# Antibody Fv design against MKP1

The target was protein-tyrosine-phosphatase MKP1 from Arabidopsis thaliana.

Target sequence: ECSKVADHIYVGGDAVAKDKSILKNNGITHILNCVGFICPEYFKSDFCYRSLWLQDSPSEDITSILYDVFDYFEDVREQSGRIFVHCCQGVSRSTSLVIAYLMWREGQSFDDAFQYVKSARGIADPNMGFACQLLQCQKRVHA

Starting heavy (HC) and light (LC) variable domains, each numbered sequentially: VH: EVQLVESGGGLVQPGRSLRLSCTASGFTFSRAWMDWVRQAPGKGLEWVAEIRSSKDSYATYYAESVKGRFTISRDDSKSIVYLQMNSLRTEDTALYYCARLFYGDWYMDVWGKGTTVTVSS VL: DIQMTQSPSSVSASVGDRVTITCRASQSVSSYLNWYQQKPGKAPKLLIYYASNLQSGVPSRFSGSGSGTDFTLTISSLQPEDFASYFCQQGYSTPLTFGGGTKVEME

In silico complex, binder last:
Amino acid sequence: ECSKVADHIYVGGDAVAKDKSILKNNGITHILNCVGFICPEYFKSDFCYRSLWLQDSPSEDITSILYDVFDYFEDVREQSGRIFVHCCQGVSRSTSLVIAYLMWREGQSFDDAFQYVKSARGIADPNMGFACQLLQCQKRVHA
Amino acid sequence: EVQLVESGGGLVQPGRSLRLSCTASGFTFSRAWMDWVRQAPGKGLEWVAEIRSSKDSYATYYAESVKGRFTISRDDSKSIVYLQMNSLRTEDTALYYCARLFYGDWYMDVWGKGTTVTVSS
Amino acid sequence: DIQMTQSPSSVSASVGDRVTITCRASQSVSSYLNWYQQKPGKAPKLLIYYASNLQSGVPSRFSGSGSGTDFTLTISSLQPEDFASYFCQQGYSTPLTFGGGTKVEME
């Protein structure tokens, strides 16, 4: 399932990532692949790809990459593009990055950003470590 | 006014090399994706190569018919796209167009007038 | 590669006629189908993008329709400046591919 979670941001799993027709029908121009060690860049010449190597583990550090991810989301928005963010299931890794972005861009609390994303994608469920990390960095992201 | 102007075409023997240039003006060149498209005499249009912007790490893509022989490159400070054509064959004879690609819907909204490449003995 | 087939290859028409050109893709291209006009000795000019959107500055007598594999370009009332060749192009998959063209010429 491909879920629109912001004006220019879509979230899904590997099943969507390898379906060109779904991606093209949603006007996707850029793909952020959170699981580069598992999922290849399926349509390399047809989209702009960036890959990350995130494990869905409470011990995985996502805070160190957040500002690079925010910059990329902003670059896509400034170009009037649409970005598809995915991991394996579109539950934890990809949704955590979008939640963090909404906290930064909109000034939302973690809880508000999470509810916003969950209203658009009901299976959104960051692992406990990601949730804790985003709560811990909330003041810094809002600064 | 948005313009693309190609140059560097000519008559050349098979196996030789030629470098085409495309000078852009009237738009933010550094953010644009740029393509080369060719049209053989009396034939249709054939996509040749593409180079993306600096934000996309200047990624390049080639038609299978030219891969390994042609190299697309760009100089953002001069607003120029290049096509280096090595090991030219008679089937490379064509009018070569430079075009700006809009990546959202994959159309070419600005075209140059083209420059003619003739490869013959 | 996605092959694009245009028909007819040429059409003779008079000013005021309705002209219809078709384009068929060898597989679905969704709505990623664009139309260009090319006059002799000139570069192609974009007319229609994403199947049905009229490019800025293109007269409203031009229209596009279709999705999937079958697409149509229509000129509702041919004008003298419309005698030219017309090409479709799919933007769904690399390599980008063009139809063989349709020449619209004076009867």

All structures and effects on binding described here came from computation, not experiment.

Trial 1. When HC Asp56→Asn and LC Leu96→Arg were introduced into the starting design, the first reference, predicted binding declined. HC Asp56 in CDR-H2 had rested against MKP1 Cys48, while LC Leu96 in CDR-L3 had no stable contact. The variant could not be placed reliably, so its contacts offered no explanation. Both mutations were dropped.

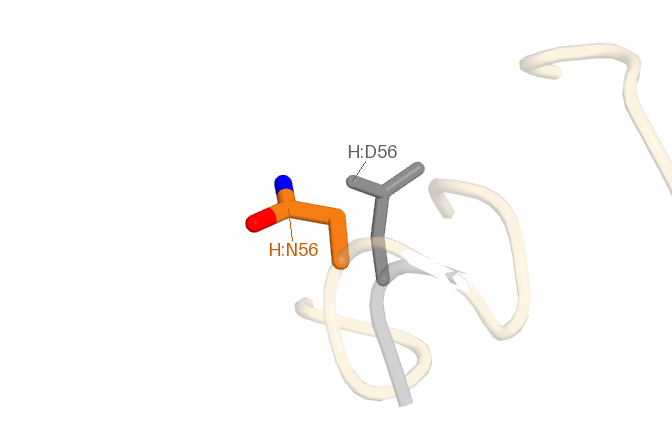
HC Asp56→Asn with the old binder overlaid on the new pose, old side chain gray and new orange; target residues, blue in other close-ups, are too distant to appear. Here and below, any dashes link polar atoms that lie close in one sampled model; the text goes by what most predictions agree on, which may be fewer bonds.

Trial 2. HC Asp56→Asn with HC Asp105→Glu probably rendered the binder less potent in the model. HC Asp105 in CDR-H3 had no lasting contact, and the variant's position was again uncertain. Suspicion fell on the shared HC Asn56, which removed a negative charge, though it was never tested alone. The reference stood.

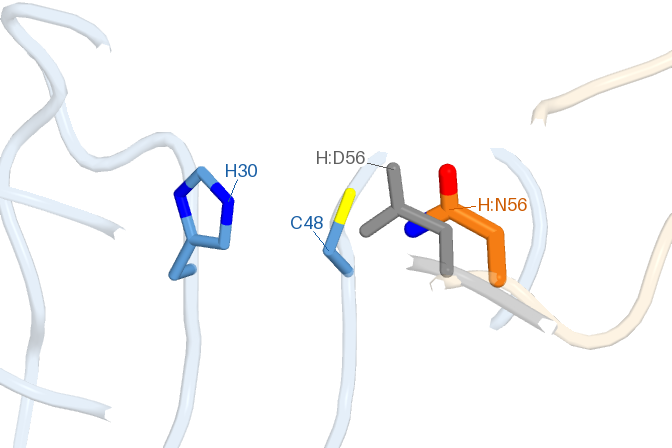
HC Asp56→Asn with MKP1 His30 and Cys48.

Trial 3. With HC Ala32→Ser, Ser53→Asn and Asp105→Glu made, binding was predicted to be comparable. These positions, one in each HC CDR, did not engage MKP1 consistently before or after, which fitted the neutral result. The mutations were not kept.

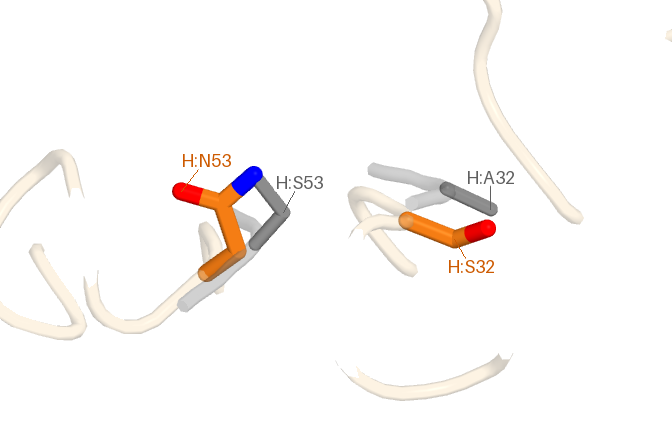
HC Ser53→Asn and Ala32→Ser, with no target residue near enough to draw.

Trial 4. After the binder underwent HC Gly104→Asn, HC Asp105→Glu and LC Ser30→Asn, its complex was expected to form more readily. In CDR-H3, HC Gly104 had only grazed MKP1 Thr29; asparagine packed against it and hydrogen-bonded to the MKP1 Ser80 backbone. HC Glu105 made no regular contact, and LC Asn30 in CDR-L1 lost serine's hydrogen bond to MKP1 Asn25. The added polar side chain at HC 104 was thus a plausible but unisolated cause. The variant became the reference.

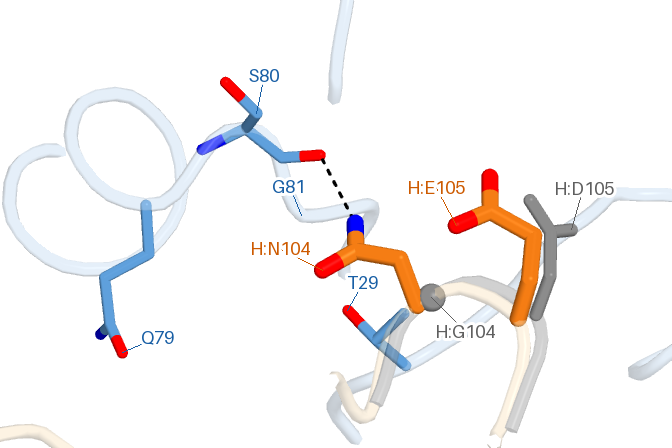
HC Gly104→Asn and Asp105→Glu with MKP1 Thr29, Gln79, Ser80 and Gly81.

Trial 5. The variant with HC Ala32→Ser, HC Ser53→Asn, LC Asn30→Ser and LC Tyr50→Arg seemed, as modelled, to bind slightly more strongly than the reference. LC Ser30 recovered its bond to MKP1 Asn25, and LC Arg50 in CDR-L2 brushed MKP1 Lys24. Hydrogen bonds also appeared between HC Asn104 and the MKP1 Gln79 backbone, and between the LC Gly91 backbone and MKP1 Lys24. The mutated HC residues stayed unengaged. Credit could not be apportioned, and all four mutations were carried forward.

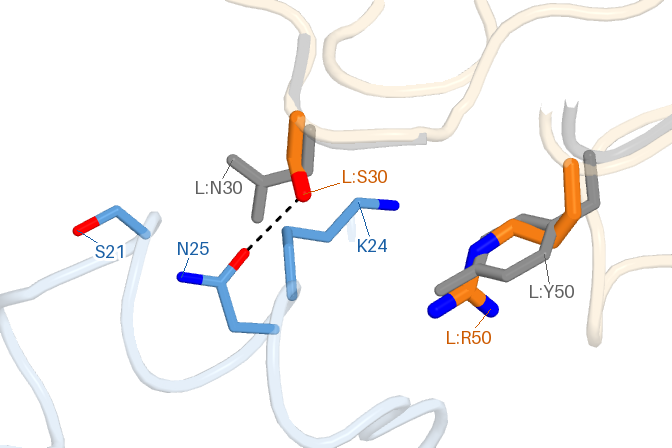
LC Asn30→Ser and Tyr50→Arg with MKP1 Ser21, Lys24 and Asn25.

Trial 6. By the model's reckoning, the HC Tyr61→Trp variant was about as good a binder as the reference. This framework position kept its packing against MKP1 Lys44 and Ser45 but lost a hydrogen bond to the Lys44 backbone, with mixed gains and losses elsewhere. The aromatic surface apparently mattered more than the hydroxyl. Tyrosine stayed.

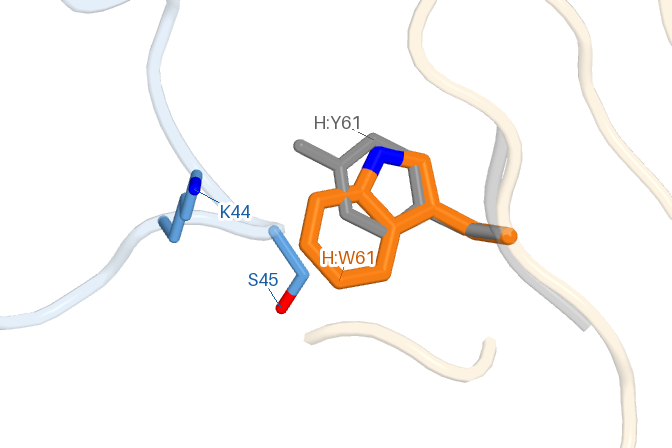
HC Tyr61→Trp with MKP1 Lys44 and Ser45.

Trial 7. When HC Arg31→Tyr, HC Asp56→Glu and LC Arg50→Tyr were introduced, computed binding declined. The HC and LC arginines had skimmed MKP1 Gln79 and Lys24, respectively, and neither tyrosine held a contact. The LC Gly91 bond to MKP1 Lys24 also disappeared, while HC Glu56 still lay against MKP1 Cys48. These modest changes singled out no cause, and the set was discarded.

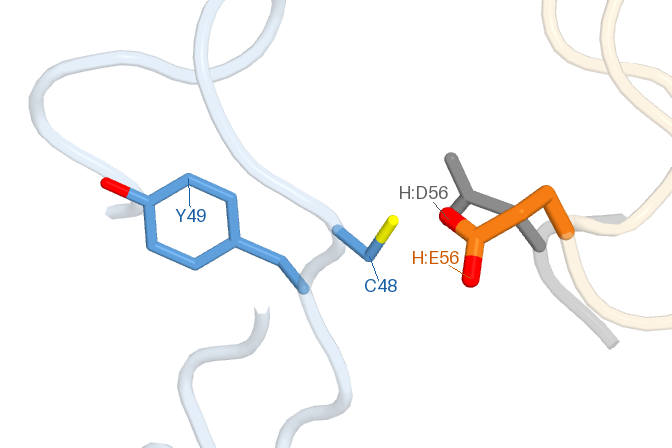
HC Asp56→Glu with MKP1 Cys48 and Tyr49.

Trial 8. HC Trp106→Glu rendered the binder far less potent in the prediction. This CDR-H3 tryptophan had packed against MKP1 Asp46, and the variant had no dependable binding geometry. Glutamate presumably both removed a broad packing surface and brought like charges together. Tryptophan was retained.

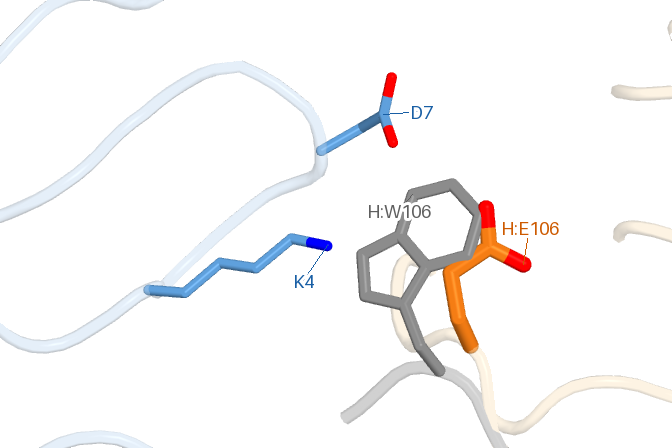
HC Trp106→Glu with MKP1 Lys4 and Asp7, the old binder overlaid on the new pose.

Trial 9. With HC Asp56→Glu, LC Arg50→Tyr and LC Gly91→Ala made, binding was predicted to be much poorer. In CDR-L3, the LC Gly91 backbone had hydrogen-bonded to MKP1 Lys24; the variant's contacts were too uncertain to read. Trial 7 had included the other two mutations and kept a defined interface, so alanine may have crowded or reshaped the loop, although it was not isolated. None was adopted.

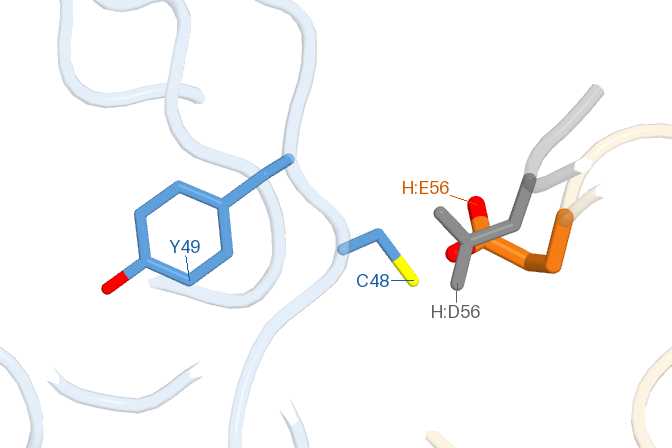
HC Asp56→Glu shown with MKP1 Cys48 and Tyr49.

Trial 10. After the binder underwent HC Asp56→Glu, Ser57→Tyr and Asn104→His, its complex was expected to form more readily. HC Tyr57 in CDR-H2 reached MKP1 Arg50 with a hydrogen bond that the shorter serine had not made. HC His104 preserved asparagine's contacts and added packing against MKP1 Ser80, as suited a flat, polar ring. HC Glu56 remained against MKP1 Cys48, while the LC Tyr92 backbone lost a bond to MKP1 Lys24. Either new ring could have contributed, and all three mutations entered the reference.

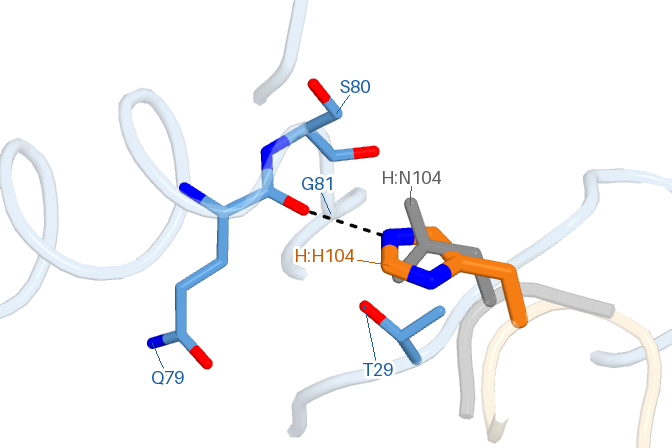
HC Asn104→His with MKP1 Thr29, Gln79, Ser80 and Gly81.

Trial 11. The variant with HC Arg52→Asn and LC Thr94→Ser seemed, as modelled, to bind far less strongly than the reference. HC Arg52 in CDR-H2 had hydrogen-bonded to the backbone of MKP1 Ser45 and Phe47. LC Thr94 in CDR-L3 had bonded to Ser45 and Asp46 in the same target loop and packed against Ser45. No trustworthy arrangement emerged for the variant. Losing arginine's reach, threonine's methyl group or both may have released the loop. Neither mutation was kept.

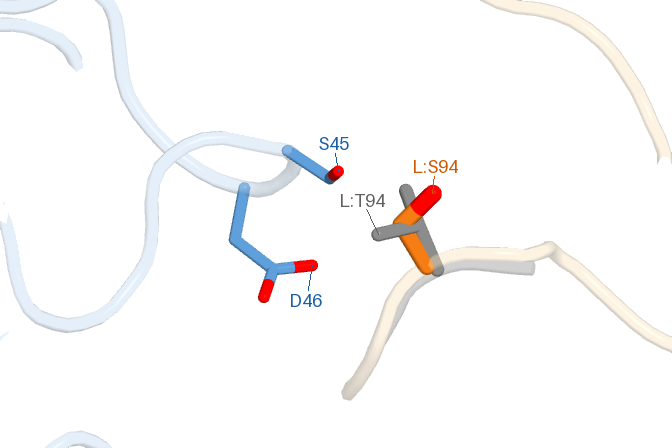
LC Thr94→Ser with MKP1 Ser45 and Asp46.

Trial 12. By the model's reckoning, the variant with HC Arg31→Gly and Ser54→Lys bound about as well as the reference. HC Arg31 in CDR-H1, initially salt-bridged to MKP1 Glu78, by now only grazed Glu78 and Gln79, so there was apparently little to lose. Neither new residue engaged the target, and HC Tyr103 stopped packing against MKP1 Thr29. The reference was unchanged.

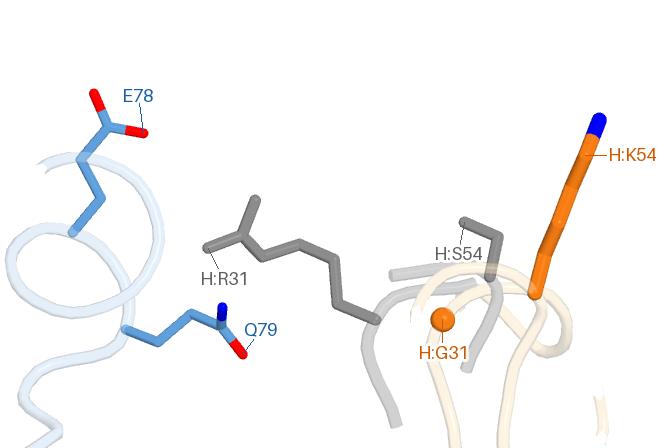
HC Arg31→Gly and Ser54→Lys with MKP1 Glu78 and Gln79.

Trial 13. When HC Arg31→Gly, HC Ser54→Lys and LC Arg50→Asp were introduced, predicted binding improved. Only LC Asp50 distinguished this variant from trial 12, yet the contacts did not explain its benefit: it had no stable partner, and the LC Gly91 bond to MKP1 Lys24 was lost. Longer-range attraction to that lysine was conceivable, but charge alone would not explain why arginine had fared better than tyrosine in earlier combinations. All three mutations were kept.

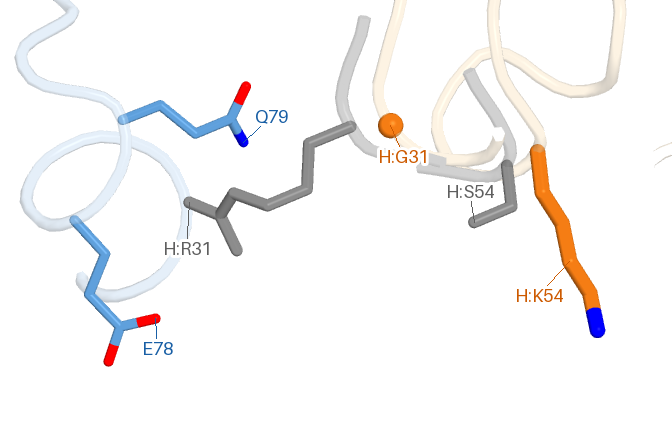
HC Arg31→Gly and Ser54→Lys shown with MKP1 Glu78 and Gln79.

Trial 14. HC Tyr61→Trp with LC Ser30→Thr rendered the binder slightly more potent in the model. HC Trp61 again kept the packing without tyrosine's hydrogen bond, and LC Thr30 exchanged a bond to MKP1 Asn25 for packing. HC Arg52 gained a bond to the MKP1 Lys44 backbone and LC Tyr92 settled against MKP1 Ser21, while LC Thr94 lost its bond to MKP1 Ser45. Tryptophan alone had been neutral on an earlier reference, hinting that threonine or the combination helped. Both were kept.

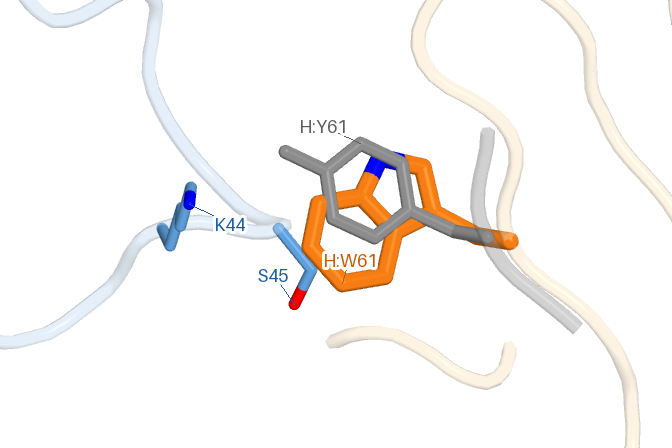
HC Tyr61→Trp shown with MKP1 Lys44 and Ser45.

The trial 14 variant was the best overall, with predicted binding far better than at the start: VH: EVQLVESGGGLVQPGRSLRLSCTASGFTFSGSWMDWVRQAPGKGLEWVAEIRNKKEYYATWYAESVKGRFTISRDDSKSIVYLQMNSLRTEDTALYYCARLFYHEWYMDVWGKGTTVTVSS VL: DIQMTQSPSSVSASVGDRVTITCRASQSVTSYLNWYQQKPGKAPKLLIYDASNLQSGVPSRFSGSGSGTDFTLTISSLQPEDFASYFCQQGYSTPLTFGGGTKVEME

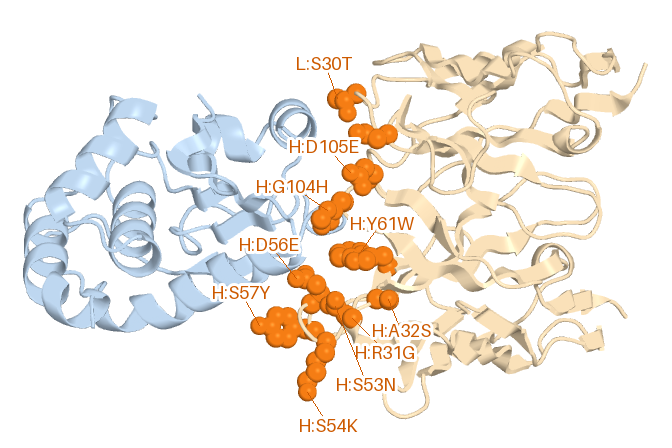
The final complex, with MKP1 pale blue, the binder pale orange and side chains that differ from the start as orange spheres.

The predictions favored a firm hold on the MKP1 Lys44–Phe47 loop: a long hydrogen-bond donor at HC Arg52, aromatic packing at HC 61 and Trp106, and a small, branched polar residue at LC Thr94. Beside that loop, HC Trp33 and an acidic HC 56 covered MKP1 Cys48. HC Tyr57 arrived in a favorable set, though its bond to MKP1 Arg50 was not among the final contacts.

Around MKP1 Thr29, His30, Gln79 and Ser80, the favored design used rings able both to pack and to hydrogen-bond, HC Tyr103 and His104, while HC Lys55 paired with MKP1 Asp75. LC Thr30, Tyr32, Tyr92 and Ser93 met the MKP1 Lys20–Asn25 helix with aromatic and small hydroxyl side chains, and aspartate was preferred to arginine at nearby LC 50.

The predictions argued most clearly against glutamate at HC 106. On evidence from combined mutations only, they also disfavored shortening HC Arg52 and LC Thr94 together, enlarging LC Gly91, and placing asparagine at HC 56.